Researcher: The target is small ribosomal subunit protein bS6m from Saccharomycetales: MLYELVAIARVTNPSVVTTEAKAVASTIGKLIIQNRGVVRQIKSIRVGNLPKVMTKDQEQHFQGCKFMMLFDSSTGVQSEILRTLKADPRVIRSMITKVTDKRLAAESSLDKSSK

The starting nanobody is: QVQLQESGGGLVQAGGSLRLSCTTSGFTFSVYVDSWFRQAPGEEREFVGAIFWSDGETDYADSVKGRFTISRDNAKNTFYLQMNSLKTEDTAVYYCARLAELSPDYMGTVWGQGTQVTVSS

In silico complex, binder last:
């Protein structure tokens, strides 16, 4: 099944705003691949000051790195990914949705890239 | 304009060995994972194995564990699939794939065109 993950990673060093987002994406990407999934895309959406202060685990965050991952996995693996994201202190916010857009699924399919 | 090209496929006897190469061209910022897949006629694509660039950790499908090994040569922009103790069930088109940073804000998977491996009894 095709899923879209959207997450906001914290920024602890303003000089290197994507470092923790990349570390989170690497952790999740490894989990996907080790469970026979495919990571199709990882894309940065927005980096900088949050539109409002966000709290996670009683800690306030003023900056963040919002990113997305598009991936194929089983429903069970998707649920474990979300649990991992919610437990990760580097992740301020996270959401996974099933992709039902046939155009997006077709554009990213292996069959199209194997020509 | 990142491209991957497989080479080293061919006909080999069962029990034999073969090494596939995946040569990459074009610019990438960083590479995350290199992987191999295969597809036999009338079958779905099957994961074979992957190597993670950050730590060199490898992962393999159960059907090839102990027989296949992924390696890389960063200086040559090439990664390999060493296939030992080949079986007729390993007959397939083999594809390499790379998940890499293609622009500063985007990572994507790029696929090779495939190379045929035929294992005869």
């Amino acid at each position: 099944m095709l899923y879209e993950l959207v997450a906001i990673a914290r920024v602890t060093n303003p000089s290197v705003v994507t470092t923790e987002a990349k570390a989170v994406a690497s952790t999740i990407g490894k989990l996907i691949i080790q469970n026979r999934g495919v990571v199709r895309q990882i894309k940065s959406i927005r980096v900088g000051n949050l539109p409002k202060v966000m709290t996670k685990d009683q800690e306030q965050h003023f900056q963040g790195c919002k990113f997305m991952m598009l991936f194929d996995s089983s429903t069970g693996v998707q649920s474990e990914i979300l649990r991992t994201l919610k437990a990760d202190p580097r992740v301020i916010r996270s959401m996974i949705t099933k992709v039902t857009d046939k155009r997006l699924a077709a554009e990213s399919s292996l069959d199209k890239s194997s020509k | 304009q990142v491209q991957l090209q497989e080479s080293g496929g061919g006909l080999v006897q069962a029990g034999g060995s073969l090494r596939l190469s995946c040569t990459t061209s074009g610019f990438t910022f960083s590479v995350y994972v290199d992987s191999w897949f295969r597809q036999a006629p009338g079958e779905e694509r099957e994961f074979v194995g992957a190597i993670f660039w950050s730590d060199g950790e490898t992962d393999y499908a159960d059907s090839v564990k102990g027989r296949f090994t992924i390696s890389r040569d960063n200086a040559k922009n090439t990664f390999y699939l060493q296939m030992n103790s080949l079986k007729t069930e390993d007959t397939a088109v083999y594809y390499c794939a790379r998940l890499a940073e293609l622009s500063p804000d985007y990572m994507g998977t790029v696929w090779g065109q495939g190379t045929q491996v035929t294992v005869s009894s």

Modeller: All structures and outcomes here are computed predictions, untested by experiment.

Researcher: Numbering each chain sequentially, the binder's Val33 in CDR1 rests against the target's helical Ile33. What does alanine in place of Val33 do?

Modeller: Predicted binding is improved, and this becomes the working design. Alanine only grazes Ile33, so a smaller side chain may let its neighbours settle against the helix.

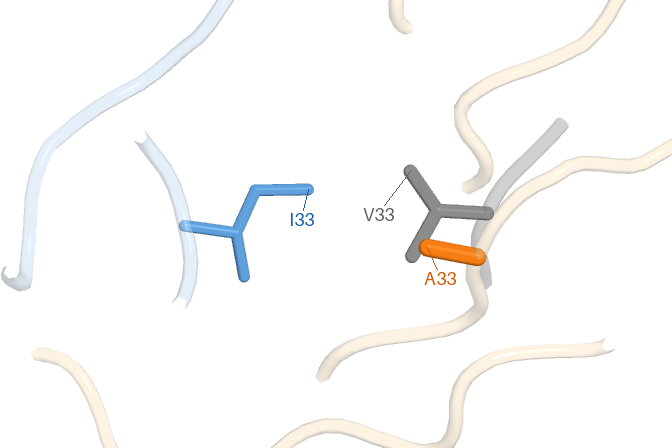
Alanine (orange) in place of Val33 (gray), with the target's Ile33 (blue). These views use one predicted model apiece and draw its polar contacts as dashes; only those that persist from model to model count as bonds in the text.

Researcher: Phe52 in CDR2 lies against the target's Lys30, Ile33 and Gln34. What about asparagine in its place?

Modeller: Predicted affinity falls sharply. No reliable pose emerges, but a small polar amide probably cannot replace the ring's broad nonpolar surface.

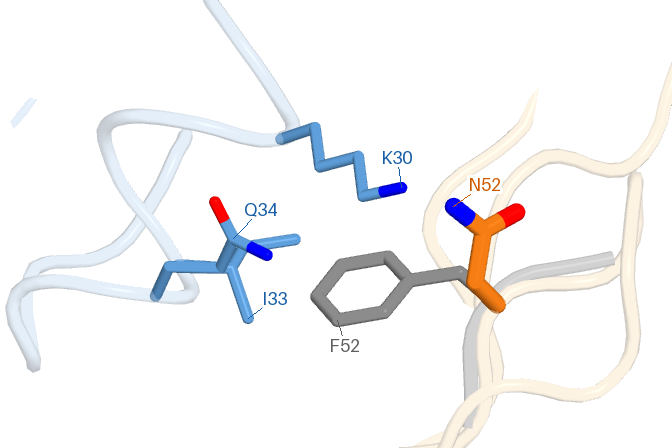
Asparagine in place of Phe52, overlaid on the earlier pose, with target Lys30, Ile33 and Gln34.

Researcher: Thr109 in CDR3 hydrogen-bonds to the backbone of the target's Val39. And phenylalanine in place of Thr109?

Modeller: That mutant scores below the working design. The ring contacts target Ile33, Val38 and Val39, which apparently does not repay the lost hydrogen bond.

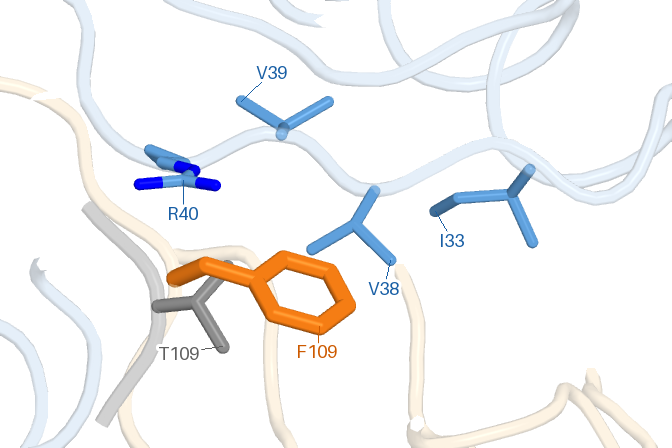
Phenylalanine in place of Thr109, with target Ile33, Val38, Val39 and Arg40.

Researcher: Take glycine in place of Ala33, which grazes target Ile33, with serine in place of CDR3's Asp105, whose backbone pairs with target Ser44.

Modeller: Predicted binding is greatly reduced. Serine keeps the backbone bond, but glycine makes no lasting contact, and the binder's Glu57 and Tyr60 lose hydrogen bonds to target Gln34 and Arg36, respectively. Added flexibility or lost charge could be responsible.

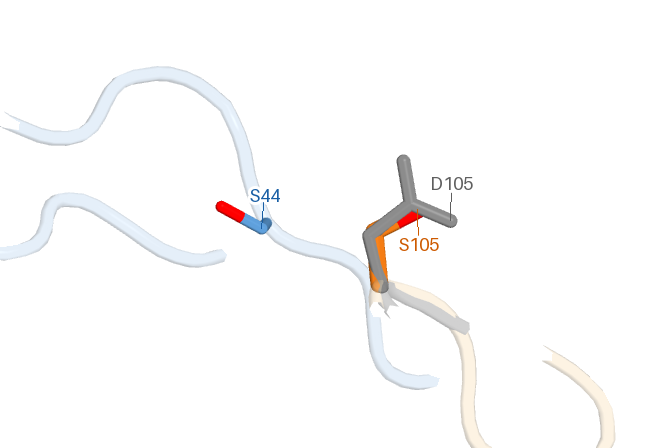
Serine in place of Asp105, with target Ser44.

Researcher: What about tryptophan in place of Thr109, the hydrogen-bond partner of target Val39?

Modeller: It scores far below the working design and cannot be placed reliably. The indole is probably too bulky to sit so near the target's strand.

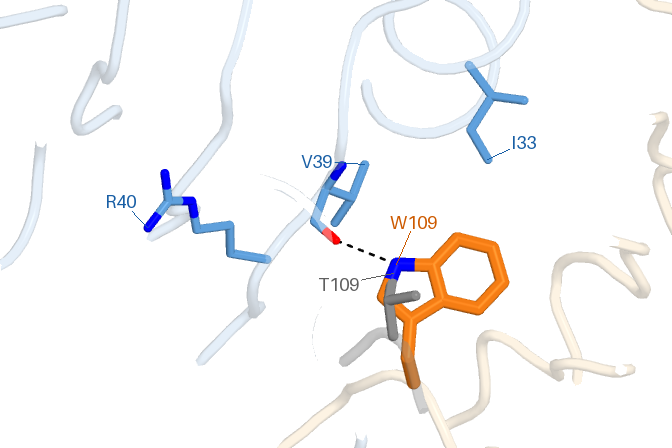
Tryptophan in place of Thr109, with target Ile33, Val39 and Arg40.

Researcher: And methionine in place of that same Thr109?

Modeller: Predicted affinity falls. Methionine only brushes target Val39 and Arg40. All three replacements lack threonine's hydroxyl, suggesting that its bond to the backbone matters.

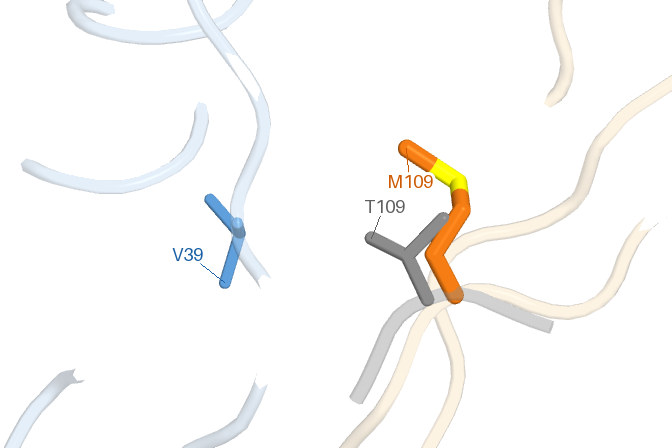
Methionine in place of Thr109, with target Val39.

Researcher: Consider tyrosine in place of Phe52, on the target's helix, plus leucine in place of CDR3's Met107, which touches target Ile42 and pairs with its backbone.

Modeller: Predicted binding is much reduced, with no dependable pose. Both swaps are conservative, so exact shape may matter, but their effects cannot be separated here.

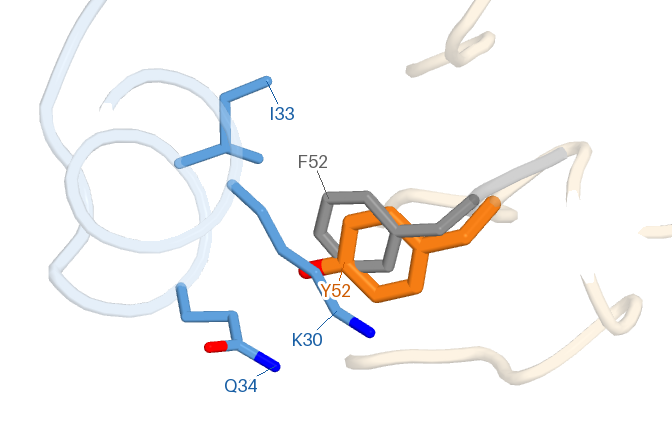
Tyrosine in place of Phe52, overlaid on the earlier pose, with target Lys30, Ile33 and Gln34.

Researcher: Ser54 in CDR2 has no stable contact, and Gly108 in CDR3 skims target Arg40 and Gln41. What about aspartate in place of Ser54 and arginine in place of Gly108?

Modeller: Predicted affinity rises, and both join Ala33 in the working design. Asp54 forms a salt bridge with target Lys30, adding to the binder's Asp55 and Glu57 around that positive charge. Arg108 lies against target Gln41. Either contact, or both, could explain the gain.

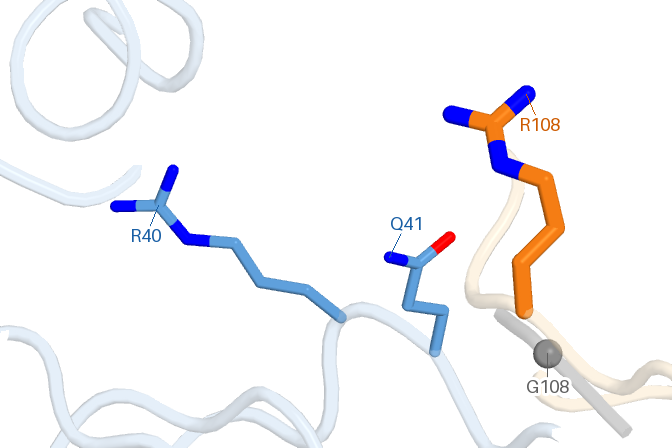
Arginine in place of Gly108, with target Arg40 and Gln41.

Researcher: What does tyrosine in place of Phe52 do alone, where the ring meets target Lys30, Ile33 and Gln34?

Modeller: The mutant scores far below the working design. Tyrosine keeps Lys30 and Ile33, but Gln34 loses both the ring contact and its bond to the binder's Glu57. Framework Arg45 gains a bond to the backbone of target Ser109. The added hydroxyl probably fits poorly against the helix.

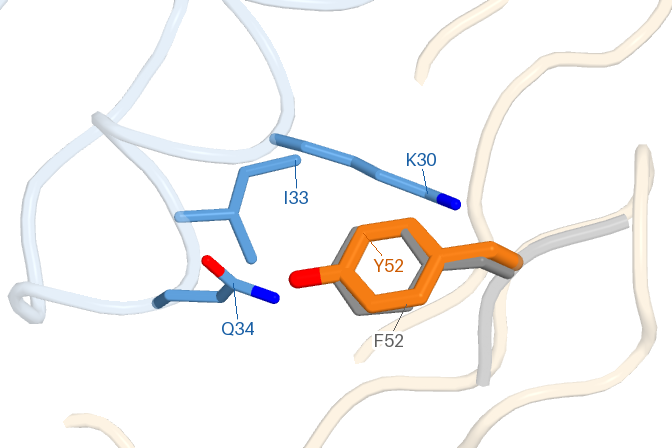
Tyrosine in place of Phe52, with target Lys30, Ile33 and Gln34.

Researcher: Asp105 contacts target Ser44, and Arg108 target Gln41. How about serine in place of Asp105 with phenylalanine in place of Arg108?

Modeller: Predicted affinity falls steeply. The Ser44 backbone bond and Gln41 contact survive, and the binder's Trp111 reaches target Val38, but its Asp59 and Tyr60 let go of target Arg36. Both mutants carrying Ser105 disturb that distant arginine, which casts suspicion on serine without isolating it.

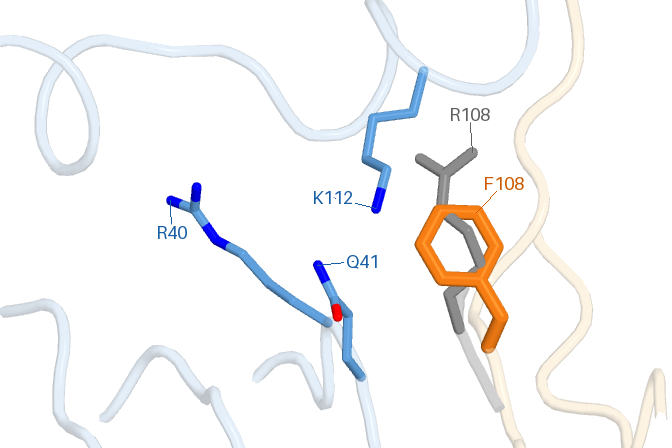
Phenylalanine in place of Arg108, with target Arg40, Gln41 and Lys112.

Researcher: And aspartate in place of Met107, which leans on target Ile42 and bonds to its backbone?

Modeller: Predicted binding is strongly reduced. That backbone bond stays, but the packing goes, as does Asp105's bond to target Ser44. New contacts from the binder's Phe47 and Leu102 do not compensate. A short, charged side chain likely suits the nonpolar isoleucine poorly.

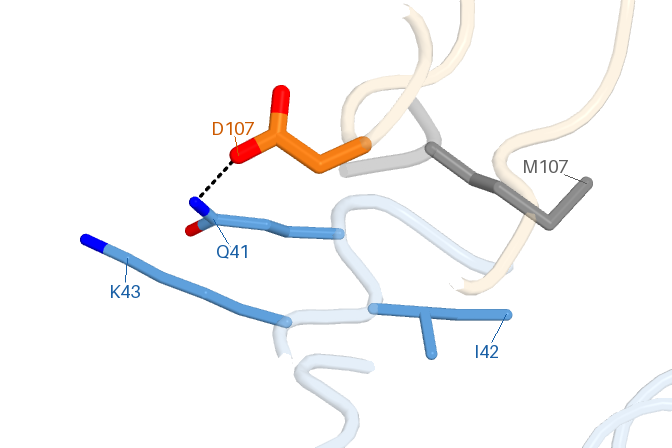
Aspartate in place of Met107, with target Gln41, Ile42 and Lys43.

Researcher: What about histidine in place of Arg108, against target Gln41?

Modeller: It scores below the working design. Histidine still touches Gln41, while the binder's Asp105 gains a salt bridge to target Lys22 and its Tyr32 loses packing against target Lys30. These contacts offer no clear explanation.

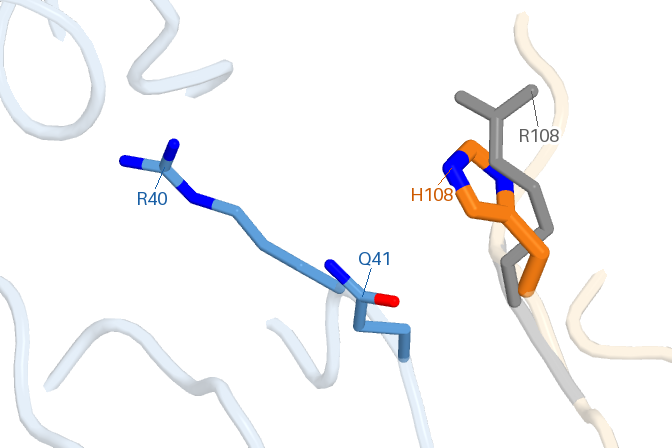
Histidine in place of Arg108, with target Arg40 and Gln41.

Researcher: Suppose serine goes in place of Phe52, on the target's helix, and isoleucine in place of Met107, on target Ile42.

Modeller: Predicted affinity falls a long way, and the pose is uncertain. Losing the ring could suffice, as asparagine there suggests, so isoleucine's own effect is unknown.

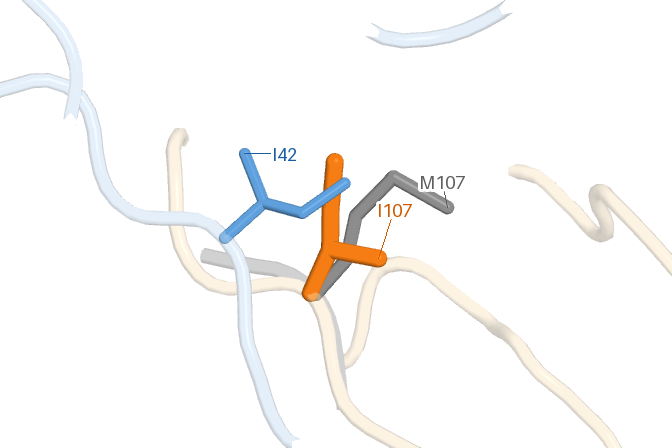
Isoleucine in place of Met107, with target Ile42.

Researcher: And tryptophan in place of Phe52, over target Lys30, Ile33 and Gln34?

Modeller: Predicted binding is greatly reduced. Tryptophan touches all three, and the binder's Trp111 gains target Leu110, but Glu57 loses its bond to target Gln34. With smaller, larger and hydroxyl-bearing replacements all faring badly, this patch seems to fit phenylalanine closely.

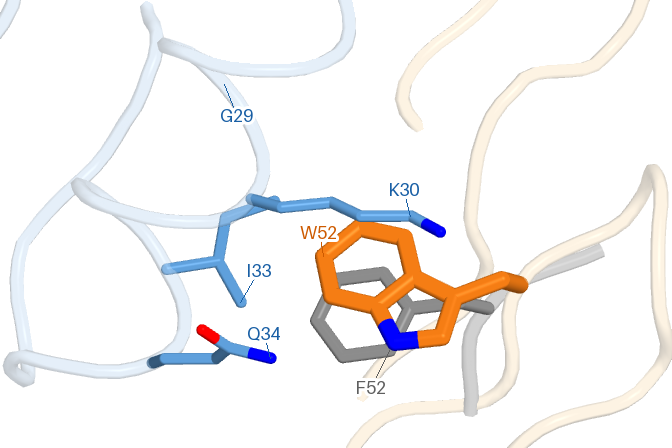
Tryptophan in place of Phe52, with target Gly29, Lys30, Ile33 and Gln34.

Researcher: Tyr32 in CDR1 touches target Ser26, Lys30 and Ile33, hydrogen-bonding to the backbone of the first two. What does leucine in place of Tyr32 do?

Modeller: This mutant scores above the working design and replaces it. Leucine sits against target Ser26 and Gly29, where a compact nonpolar group may suit the shallow surface glycine leaves. The binder's Asp105 gains a salt bridge to target Lys22. Glu57's bond to target Gln34 goes here too, so that loss alone probably does not explain the Phe52 results.

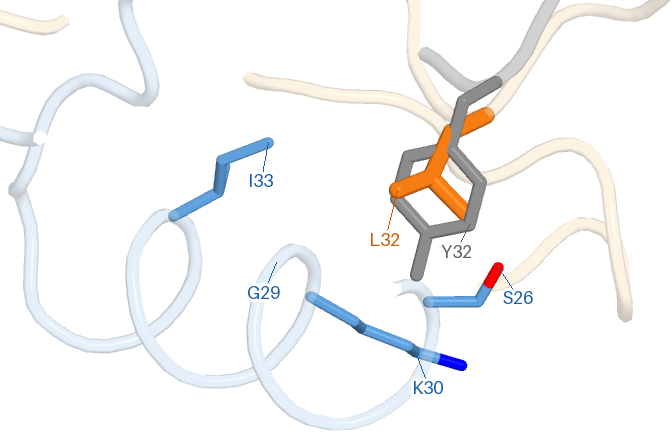
Leucine in place of Tyr32, with target Ser26, Gly29, Lys30 and Ile33.

Researcher: Asp105 now engages target Lys22 as well as Ser44. What about glutamate in its place?

Modeller: Predicted binding is essentially unchanged, so aspartate stays. Glutamate keeps the Ser44 contacts and trades the salt bridge for contact with target Thr18, apparently an even exchange.

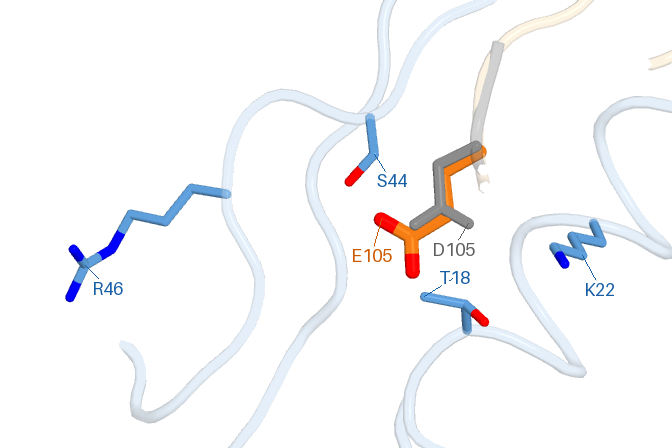
Glutamate in place of Asp105, with target Thr18, Lys22, Ser44 and Arg46.

Researcher: Leu99 in CDR3 rests on target Val39. How does arginine in place of Leu99 fare?

Modeller: It scores far below the working design, without a trustworthy pose. A long, charged side chain is probably hard to bury against valine.

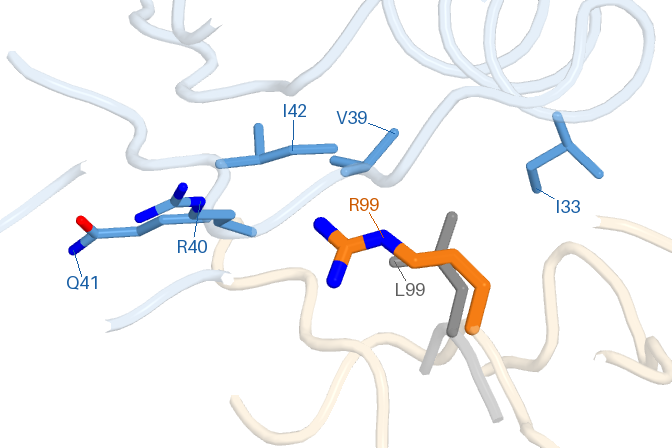
Arginine in place of Leu99, with target Ile33 and Val39 through Ile42.

Researcher: CDR3's Glu101 and Asp105 both form salt bridges with target Lys22, and Asp105 also holds Ser44. What about tyrosine in place of Glu101 with glutamate in place of Asp105?

Modeller: Predicted affinity falls. Tyrosine touches Lys22 and bonds to its backbone, while Glu105 shifts from Ser44 to target Ile45 and a salt bridge with target Arg46. The binder's Asp54 and Leu99 add helix contacts. Since glutamate alone is neutral, tyrosine or the combination is the likely cause, perhaps because Lys22 loses both salt bridges.

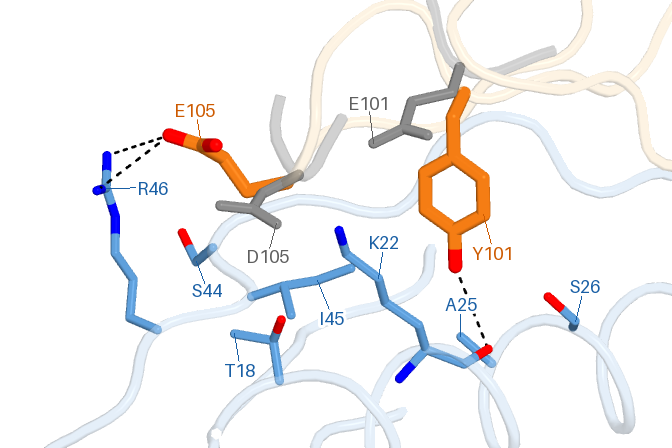
Tyrosine in place of Glu101 and glutamate in place of Asp105, with target residues including Lys22, Ser44, Ile45 and Arg46.

Researcher: Which design is best overall?

Modeller: The one carrying Leu32, Ala33, Asp54 and Arg108, which scores far above the start and has a confidently predicted interface: QVQLQESGGGLVQAGGSLRLSCTTSGFTFSVLADSWFRQAPGEEREFVGAIFWDDGETDYADSVKGRFTISRDNAKNTFYLQMNSLKTEDTAVYYCARLAELSPDYMRTVWGQGTQVTVSS

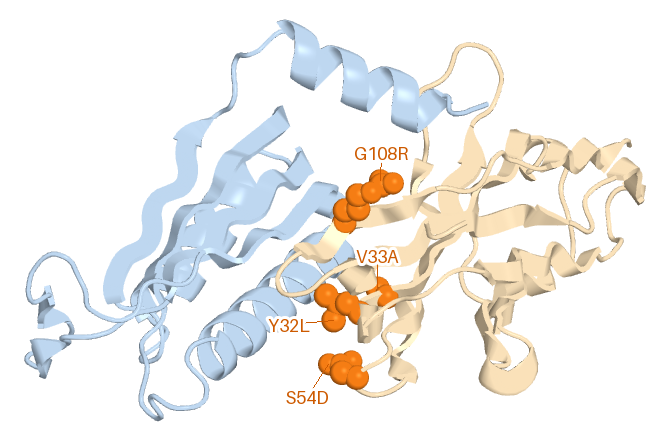
The final complex, with the target pale blue, the binder pale orange and the changed side chains as orange spheres.

Researcher: What does this target want from a binder?

Modeller: Along the target's helix, the predictions favor phenylalanine at binder position 52, leucine at 32 and a small alanine at 33. They favor acidic partners for its positive charges: Asp54, Asp55 and Glu57 for target Lys30, Asp59 for Arg36, and Glu101 and Asp105 for Lys22, though glutamate is tolerated at 105.

Along the target's strand, they favor CDR3 backbone pairing through positions 105, 107 and 109, with nonpolar Leu99 and Met107 on target Val39 and Ile42, and Thr109 supplying its hydroxyl. Arginine is preferred to histidine at 108, beside target Gln41.

They argue against replacing Phe52, putting bulk at 109, adding a charge such as arginine at 99 or aspartate at 107, and leaving the target's Lys22 or Arg36 without an acidic partner.